# Side-chain changes in a minibinder against ribosomal protein uL6

The target was large ribosomal subunit protein uL6 from Protochlamydia amoebophila.

Target sequence: MSRKGKLPISLPNGVEVKVSNTEVAVKGPKGALTQKLIPGVNVNVEGNEVLVSLADEEAKLAHFHGLYRTLIHNMVVGTTEGFEKKLEMIGVGYRAAVQGDLLDLQLGFSHPCKLPIPKGLAVKVDKNTLITISGFDKHLVGQFAATVRSQRPPEPYQGKGIRYAGEFVRKKAGKAAAKK

Starting binder: SEGLLREAERAVREMERLLAEIFNLMENADYKDEDQKEEFEIDLEYLVEEFMDLVDTFLKFKATRDPRLFRKFMRMYRKLARKAKKLIRKIQQ

Predicted starting complex, target first:
């Protein structure tokens, strides 16, 4: 069993946690989230702390202990501070713009690339190339960021594409790269 | 009906094994960066949510023995197992 899974989660001011047999609900200033519980994982709220425990210390549940602590901690952080991911567009003529509820990506394809921005997310574009995705749901922020990057991941010769801010992209030297 | 129940039970145990393998691989993985690690963590977290939906459907089938629920369960299982195996391959790369 992981020692990290036994550590209590401190609740900042303004966060309310409610627990039932089947789920945990977390409500904070930025929003509210729920998480389903598997049988055998218990969540207890005592004062300003949340503790995740196992009803039975069977080996098959050990991985869920740590996972659920992390999930609940992320719900607490997300509903108070929020989460964000930043992406960079690299390449001549590659640019992004927010158009209503769509993220419009110009990536040199012959087809349009307009992605619906999920409810609960805010997207900002700076200088047509820096995309900031934010929200209180870490999974939604991360999933949308991964979806945006997947539209044109960095290519290995010139690094053109969409990458996470600060992502290392190894560039290959080759005859094809020399032609560009 | 008892044969279908045993098949559904085997499928749940197979999903438990696949999830345990993913947990172990992620503990031992040599991640490129924190963004890659987070992508795998999010994928795993969604798999667990889908697994809970699978377990809910299994319990409804066990209680009612409705063959329509068994067919739904098997479709969910096959889709989820494919997703789990795909994640395993991604982590091993």
């Amino acid at each position: 069993m992981s020692r990290k899974g036994k550590l209590p989660i401190s609740l900042p001011n303004g966060v309310e946690v409610k627990v039932s047999n089947t789920e945990v609900a977390v409500k904070g200033p930025k929003g509210a989230l729920t998480q389903k519980l598997i049988p055998g994982v218990n969540v207890n709220v005592e004062g300003n702390e949340v503790l995740v425990s196992l009803a039975d210390e069977e080996a098959k549940l050990a991985h869920f202990h740590g996972l659920y602590r992390t999930l609940i901690h992320n719900m607490v952080v997300g509903t108070t501070e929020g989460f964000e991911k930043k992406l960079e567009m690299i390449g001549v003529g590659y640019r992004a713009a927010v158009q209503g509820d769509l993220l419009d990506l110009q990536l040199g394809f012959s087809h349009p690339c307009k992605l619906p921005i999920p409810k609960g997310l805010a997207v900002k574009v700076d200088k047509n190339t820096l995309i900031t995705i934010s929200g209180f749901d870490k999974h939604l922020v991360g999933q949308f960021a991964a979806t945006v990057r997947s539209q044109r991941p960095p290519e290995p010769y010139q690094g053109k594409g969409i990458r996470y801010a600060g992502e290392f992209v190894r560039k290959k030297a080759g005859k094809a790269a020399a032609k560009k | 009906s008892e044969g279908l129940l045993r098949e559904a039970e085997r499928a749940v145990r197979e999903m438990e094994r696949l999830l345990a393998e993913i947990f172990n691989l992620m503990e031992n993985a040599d991640y490129k960066d924190e963004d890659q690690k987070e992508e795998f963590e999010i994928d795993l977290e969604y798999l667990v949510e889908e697994f809970m939906d699978l377990v809910d459907t299994f319990l409804k089938f066990k209680a009612t023995r409705d063959p329509r629920l068994f067919r739904k369960f098997m479709r969910m299982y096959r889709k989820l197992a494919r997703k789990a195996k795909k994640l395993i391959r991604k982590i091993q790369q």

All structures and binding effects here were computed rather than measured, so treat them as plausible estimates.

## Glu49 to Asp

The first variant shortened Glu49, on binder helix 2, which hydrogen-bonded to target Gln35. Predicted stability stayed about the same. Asp only grazed target Gln35 and Lys36, suggesting that the lost bond had contributed little. The starting design remained the current lead.

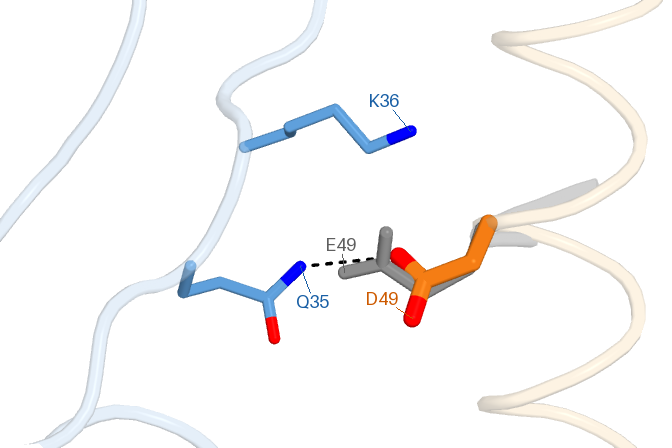
Glu49 to Asp near target Gln35 and Lys36, with the old side chain gray, the new one orange and target residues blue. Dashes in these pictures mark polar contacts in a single prediction; the description keeps to bonds found in a majority of the models.

## Glu45 to Tyr

Glu45, on helix 2, lay against target Leu67, Leu71 and His139 and hydrogen-bonded to the histidine. Tyr was predicted to stabilize the complex greatly, and this variant became the current lead.

The ring rested on target Leu71 and His139 without that hydrogen bond. Binder Ile42 also gained contact with target Gln143, and binder Phe51 with target Ile38. An aromatic ring probably suited this leucine-rich patch better than a carboxylate, which is costly to take out of water.

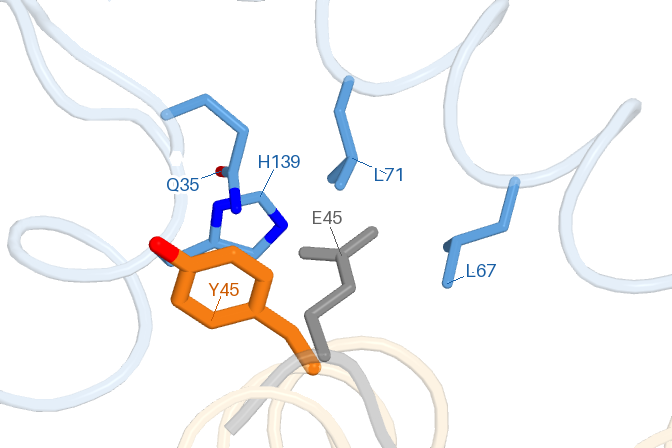
Glu45 to Tyr, with target Leu67, Leu71 and His139.

## Asp35 to Trp

Asp35, early in helix 2, formed a salt bridge with target Lys85 and touched target Tyr164. Trp made no appreciable difference to predicted stability and was not kept. It lay along target Tyr164, Gly166 and Glu167, perhaps making up in surface contact for the lost charge pair.

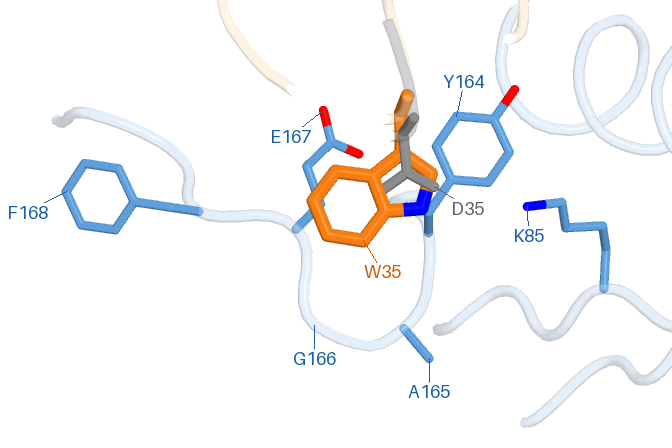
Asp35 to Trp, with target Lys85 and Tyr164 through Phe168.

## Asp35 to His

The same aspartate, paired with target Lys85, was next changed to His. The modelled complex was about as stable as with the current lead, so Asp stayed. His hydrogen-bonded to target Lys85 and touched target Tyr164 and Glu167, apparently an even exchange of polar contacts.

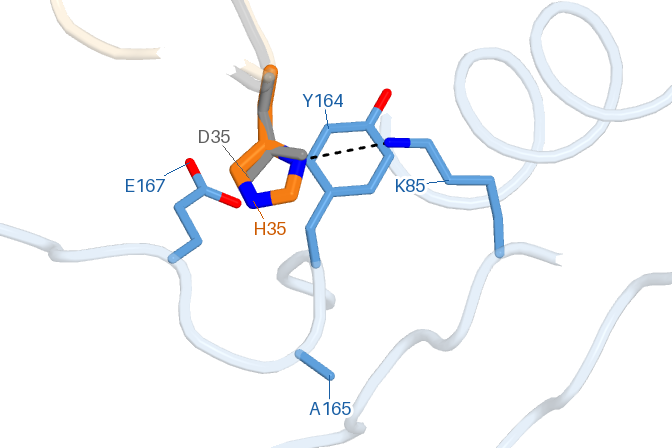
Asp35 to His, with target Lys85, Tyr164 and Glu167.

## Ala20 to Thr

Ala20, on helix 1, just brushed target His63. Thr was predicted to be neutral and was set aside. Despite its added methyl and hydroxyl groups, it engaged the histidine only marginally too.

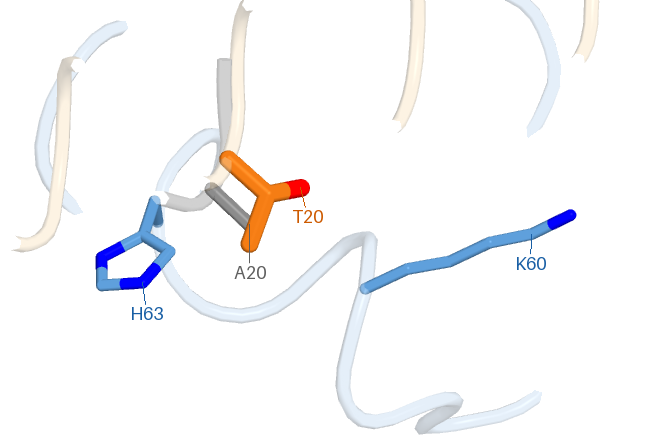
Ala20 to Thr, near target Lys60 and His63.

## Asp53 to Glu

Asp53, on helix 2, made a salt bridge with target Lys36. Lengthening it left predicted stability essentially unchanged, and Asp was retained. Glu found no lasting partner, so the bridge was probably worth little, as is common where water competes for charges.

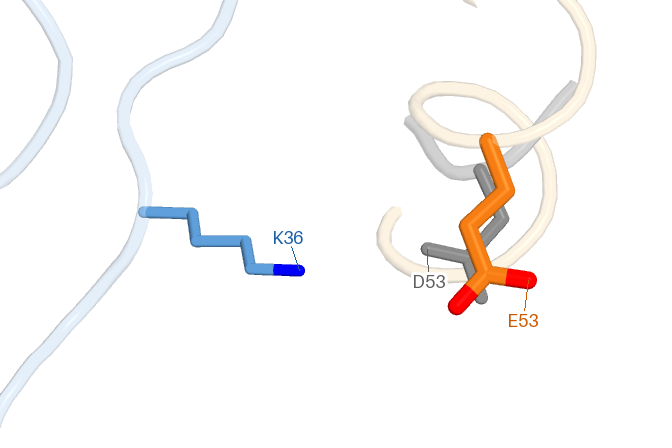
Asp53 to Glu, beside target Lys36.

## Glu39 to Met

Glu39, on helix 2, leaned on target Tyr164 and hydrogen-bonded to it. Met was predicted to destabilize the complex and was dropped. It touched target Ala146 instead, and this small nonpolar contact apparently could not replace the interaction with the tyrosine.

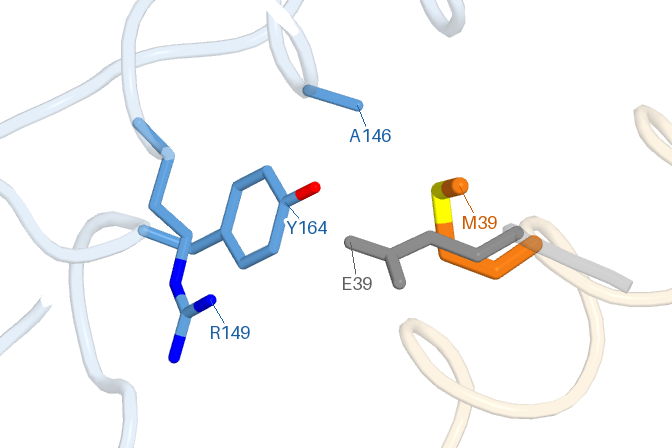
Glu39 to Met, with target Ala146, Arg149 and Tyr164.

## Met52 to Ala

Met52, on helix 2, sat against target Lys36 and Ile38. Trimming it to Ala stabilized the predicted complex, making this variant the current lead.

Ala scarcely reached either residue, so the contacts did not explain the gain. Possibly the long, flexible methionine had crowded this spot, and a small, helix-favoring residue let the binder settle more easily.

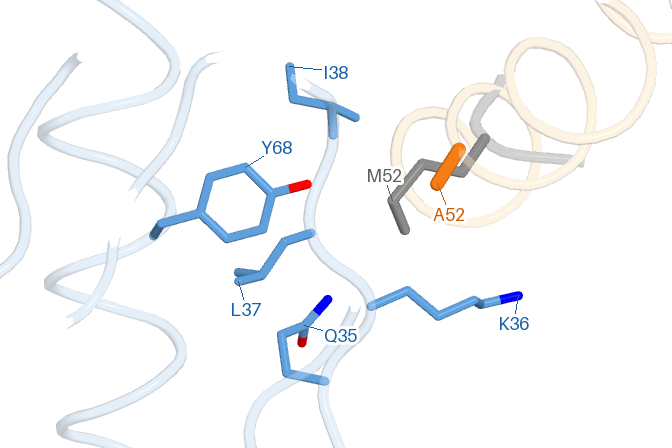
Met52 to Ala, with target Lys36, Leu37 and Ile38.

## Asn24 to Asp and Glu27 to Asp

Both helix 1 residues faced target His63: Asn24 hydrogen-bonded to it, while Glu27 skimmed it. Together, the changes were predicted neither to stabilize nor to destabilize the complex, and were not carried forward. Asp24 kept the bond and Asp27 stayed peripheral, which likely explained the tie.

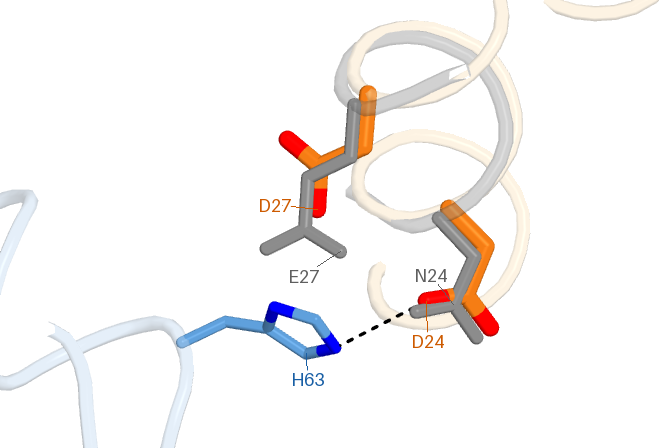
Asn24 to Asp and Glu27 to Asp, around target His63.

## Glu39 to Lys

In the current lead, Glu39 touched target Ala146 and Tyr164 and still hydrogen-bonded to the tyrosine. Reversing its charge destabilized the modelled complex, so Glu stayed.

Lys made no persistent target contact, and binder Tyr46 lost a hydrogen bond to the backbone of target His139. Repulsion from target Arg149 may have contributed, but losing the bond to target Tyr164 would account for both Lys and the uncharged Met.

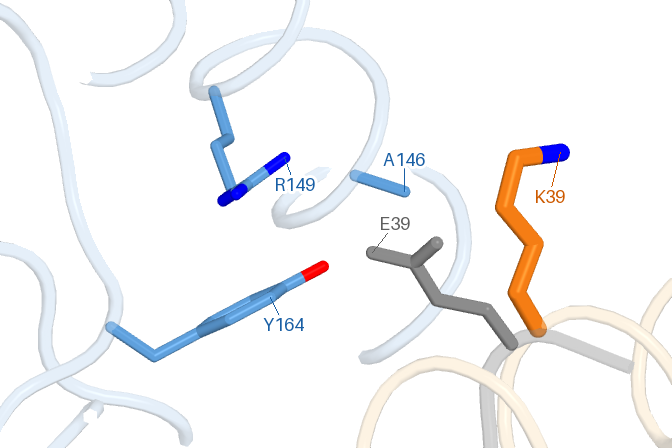
Glu39 to Lys, with target Ala146, Arg149 and Tyr164.

## Asp33 to Gly

Asp33, in the loop before helix 2, sat near the similarly charged target Glu167. Gly had little effect on predicted stability and was not adopted. The like-charge pairing disappeared, but so did a salt bridge from binder Lys32 to target Glu167. Binder Lys32 also left target Arg149, and binder Glu16 paired with target Lys60. These effects may have cancelled.

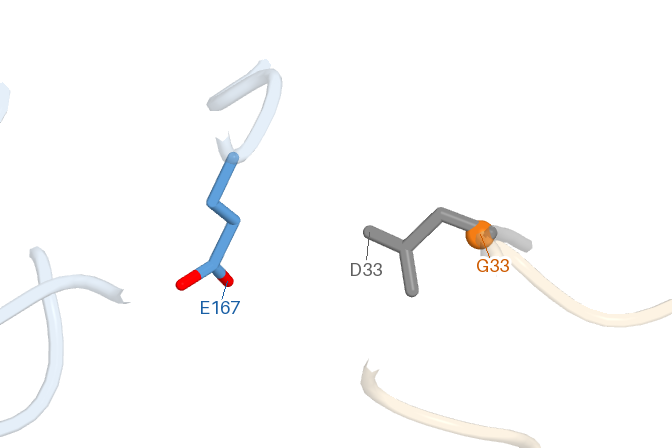
Asp33 to Gly, near target Glu167.

## Glu38 to Leu

Glu38, on helix 2, formed a salt bridge with target Lys85. With Leu, the prediction was a destabilized complex, and the current lead stood.

Leu still touched the lysine but could not pair with its charge. Binder Ile42 also lost contact with target Gln143, and binder Tyr46 with target His139, suggesting that the bridge had helped seat this stretch of helix.

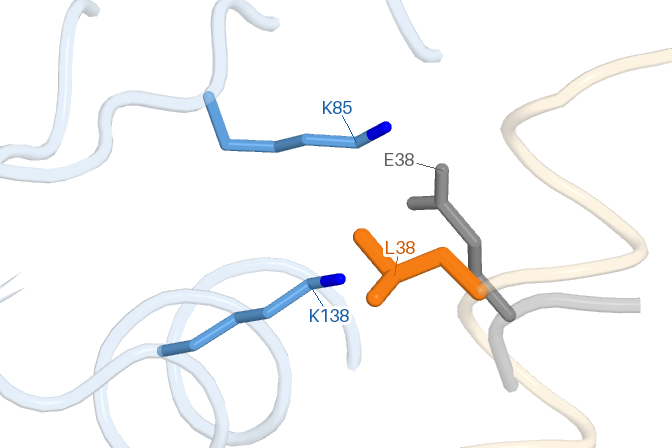
Glu38 to Leu, with target Lys85 and Lys138.

## Phe51 to Tyr and Asp56 to Trp

Farther along helix 2, Phe51 rested on target Phe64, while Asp56 had no regular target partner. The pair of changes was predicted to stabilize the complex, and both joined the current lead.

Tyr51 touched target Ile38 as well as Phe64. Trp56 lay against target Thr22 and Pro39 and hydrogen-bonded to the backbone of target Leu37. Elsewhere, binder Glu16 gained a salt bridge with target Lys60, while binder Asn24 lost its bond to target His63. Broader aromatic coverage of the target's loops probably helped, though neither change was tried alone.

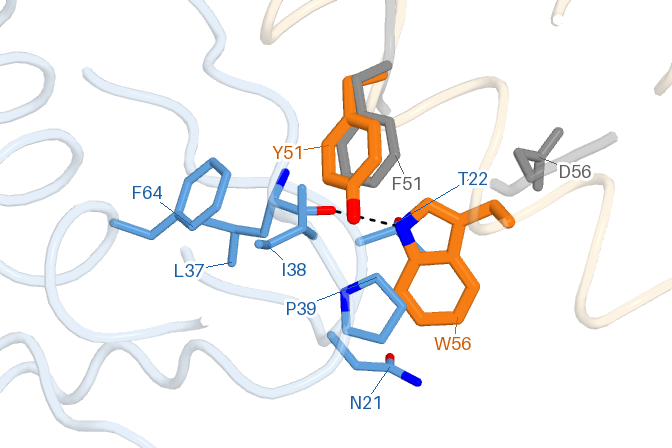
Phe51 to Tyr and Asp56 to Trp, with target Thr22, Leu37, Ile38, Pro39 and Phe64.

## Arg89 to Lys

Arg89, on helix 3, lay away from the target. Computed stability hardly moved with Lys, and Arg was kept. Lys preserved the charge and also stayed out of contact, presumably leaving the interface undisturbed.

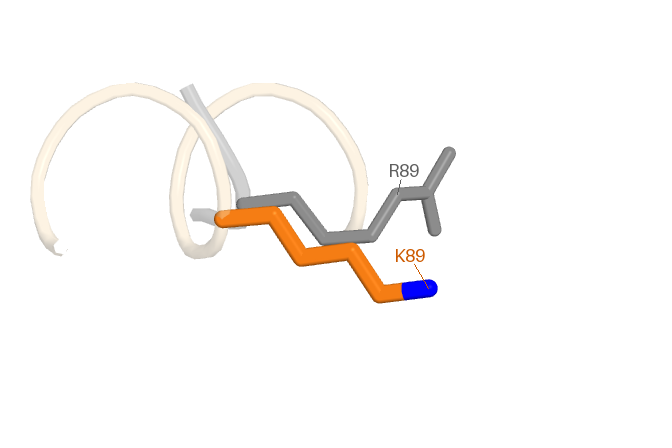
Arg89 to Lys, with no target residue close enough to show.

## Asp33 to Ser and Glu49 to Gln

Loop residue Asp33 was near target Glu167, while Glu49 hydrogen-bonded to target Gln35 and touched target Lys36. Neutralizing both roughly matched the current lead in predicted stability, and neither change was kept. Gln49 preserved the hydrogen bond. Ser33, like Gly, removed the like-charge pairing while binder Lys32 lost its salt bridge, possibly another even trade.

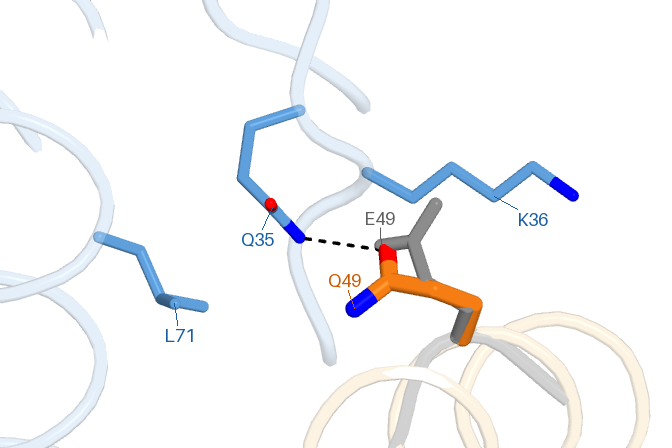
Glu49 to Gln, with target Gln35, Lys36 and Leu71.

## Asp35 to Tyr

Asp35 still bridged to target Lys85 and touched target Tyr164. Tyr came out neutral for predicted stability and was passed over. It contacted target Tyr164, Gly166 and Glu167 and hydrogen-bonded to the backbone of target Ala165. As with Trp and His, new contacts seemed only to offset the lost bridge.

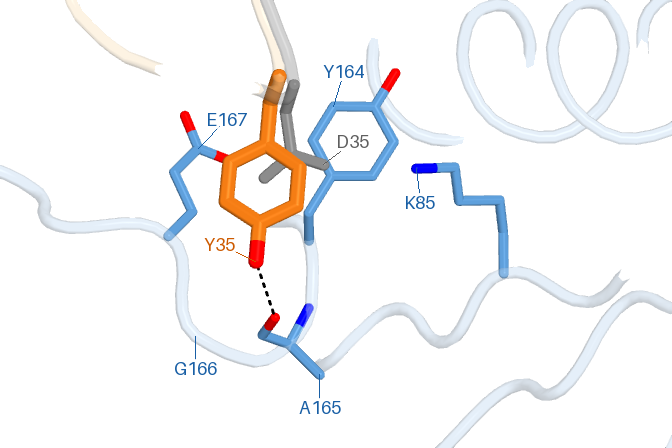
Asp35 to Tyr, with target Lys85 and Tyr164 through Glu167.

## Glu27 to Gln

In the current lead, Glu27 on helix 1 hydrogen-bonded to target His63. The amide brought no clear shift in predicted stability, so Glu remained. Gln made only glancing contact with the histidine, suggesting that this bond was dispensable.

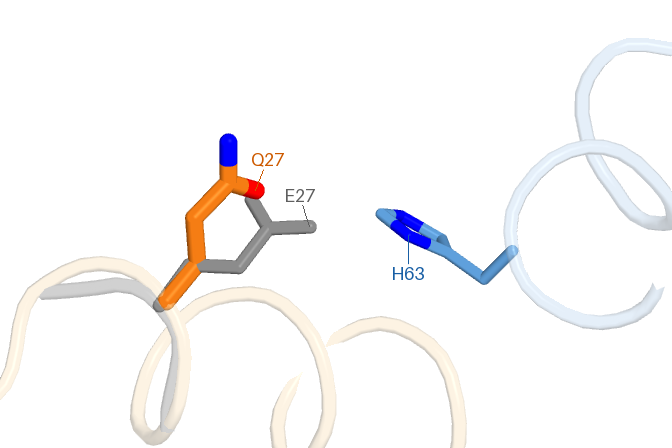
Glu27 to Gln, beside target His63.

## The resulting design

The best design overall carried Glu45 to Tyr, Phe51 to Tyr, Met52 to Ala and Asp56 to Trp. Together, these were predicted to stabilize the complex greatly relative to the start, with a confidently modelled interface.

Final binder: SEGLLREAERAVREMERLLAEIFNLMENADYKDEDQKEEFEIDLYYLVEEYADLVWTFLKFKATRDPRLFRKFMRMYRKLARKAKKLIRKIQQ

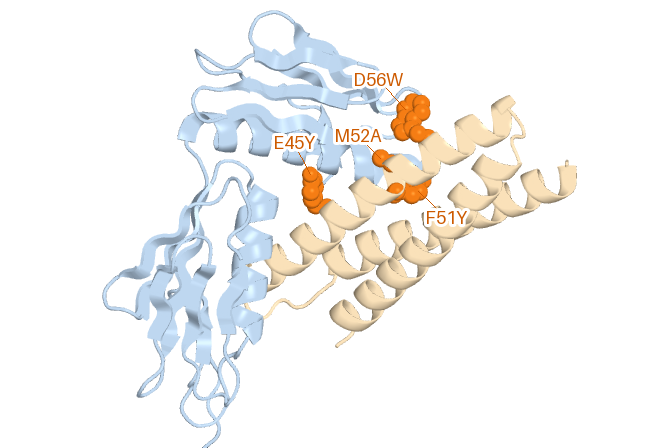
The final complex, with the target pale blue, the binder pale orange and the changed side chains as orange spheres.

## What this target wants from a binder

The predictions favored an interface carried mainly by binder helix 2. Near its start, they preferred glutamates at 38 and 39, facing target Lys85 and Tyr164. Farther along, they favored an aromatic Tyr45 against target Leu71 and His139, which gave the largest gain, and a small Ala52 beside target Ile38. Tyr51 and Trp56 were favored as a pair, covering target Phe64 and the loop from Leu37 to Pro39. Binder Phe23, Ile42, Tyr46 and Val48 also lined the interface but were never varied.

The predictions argued against Leu at binder position 38, Met or Lys at 39, and returning to Glu at 45 or Met at 52. They were indifferent to the changes tried at 20, 24, 27, 33, 35, 49, 53 and 89, even when contacts were added or lost.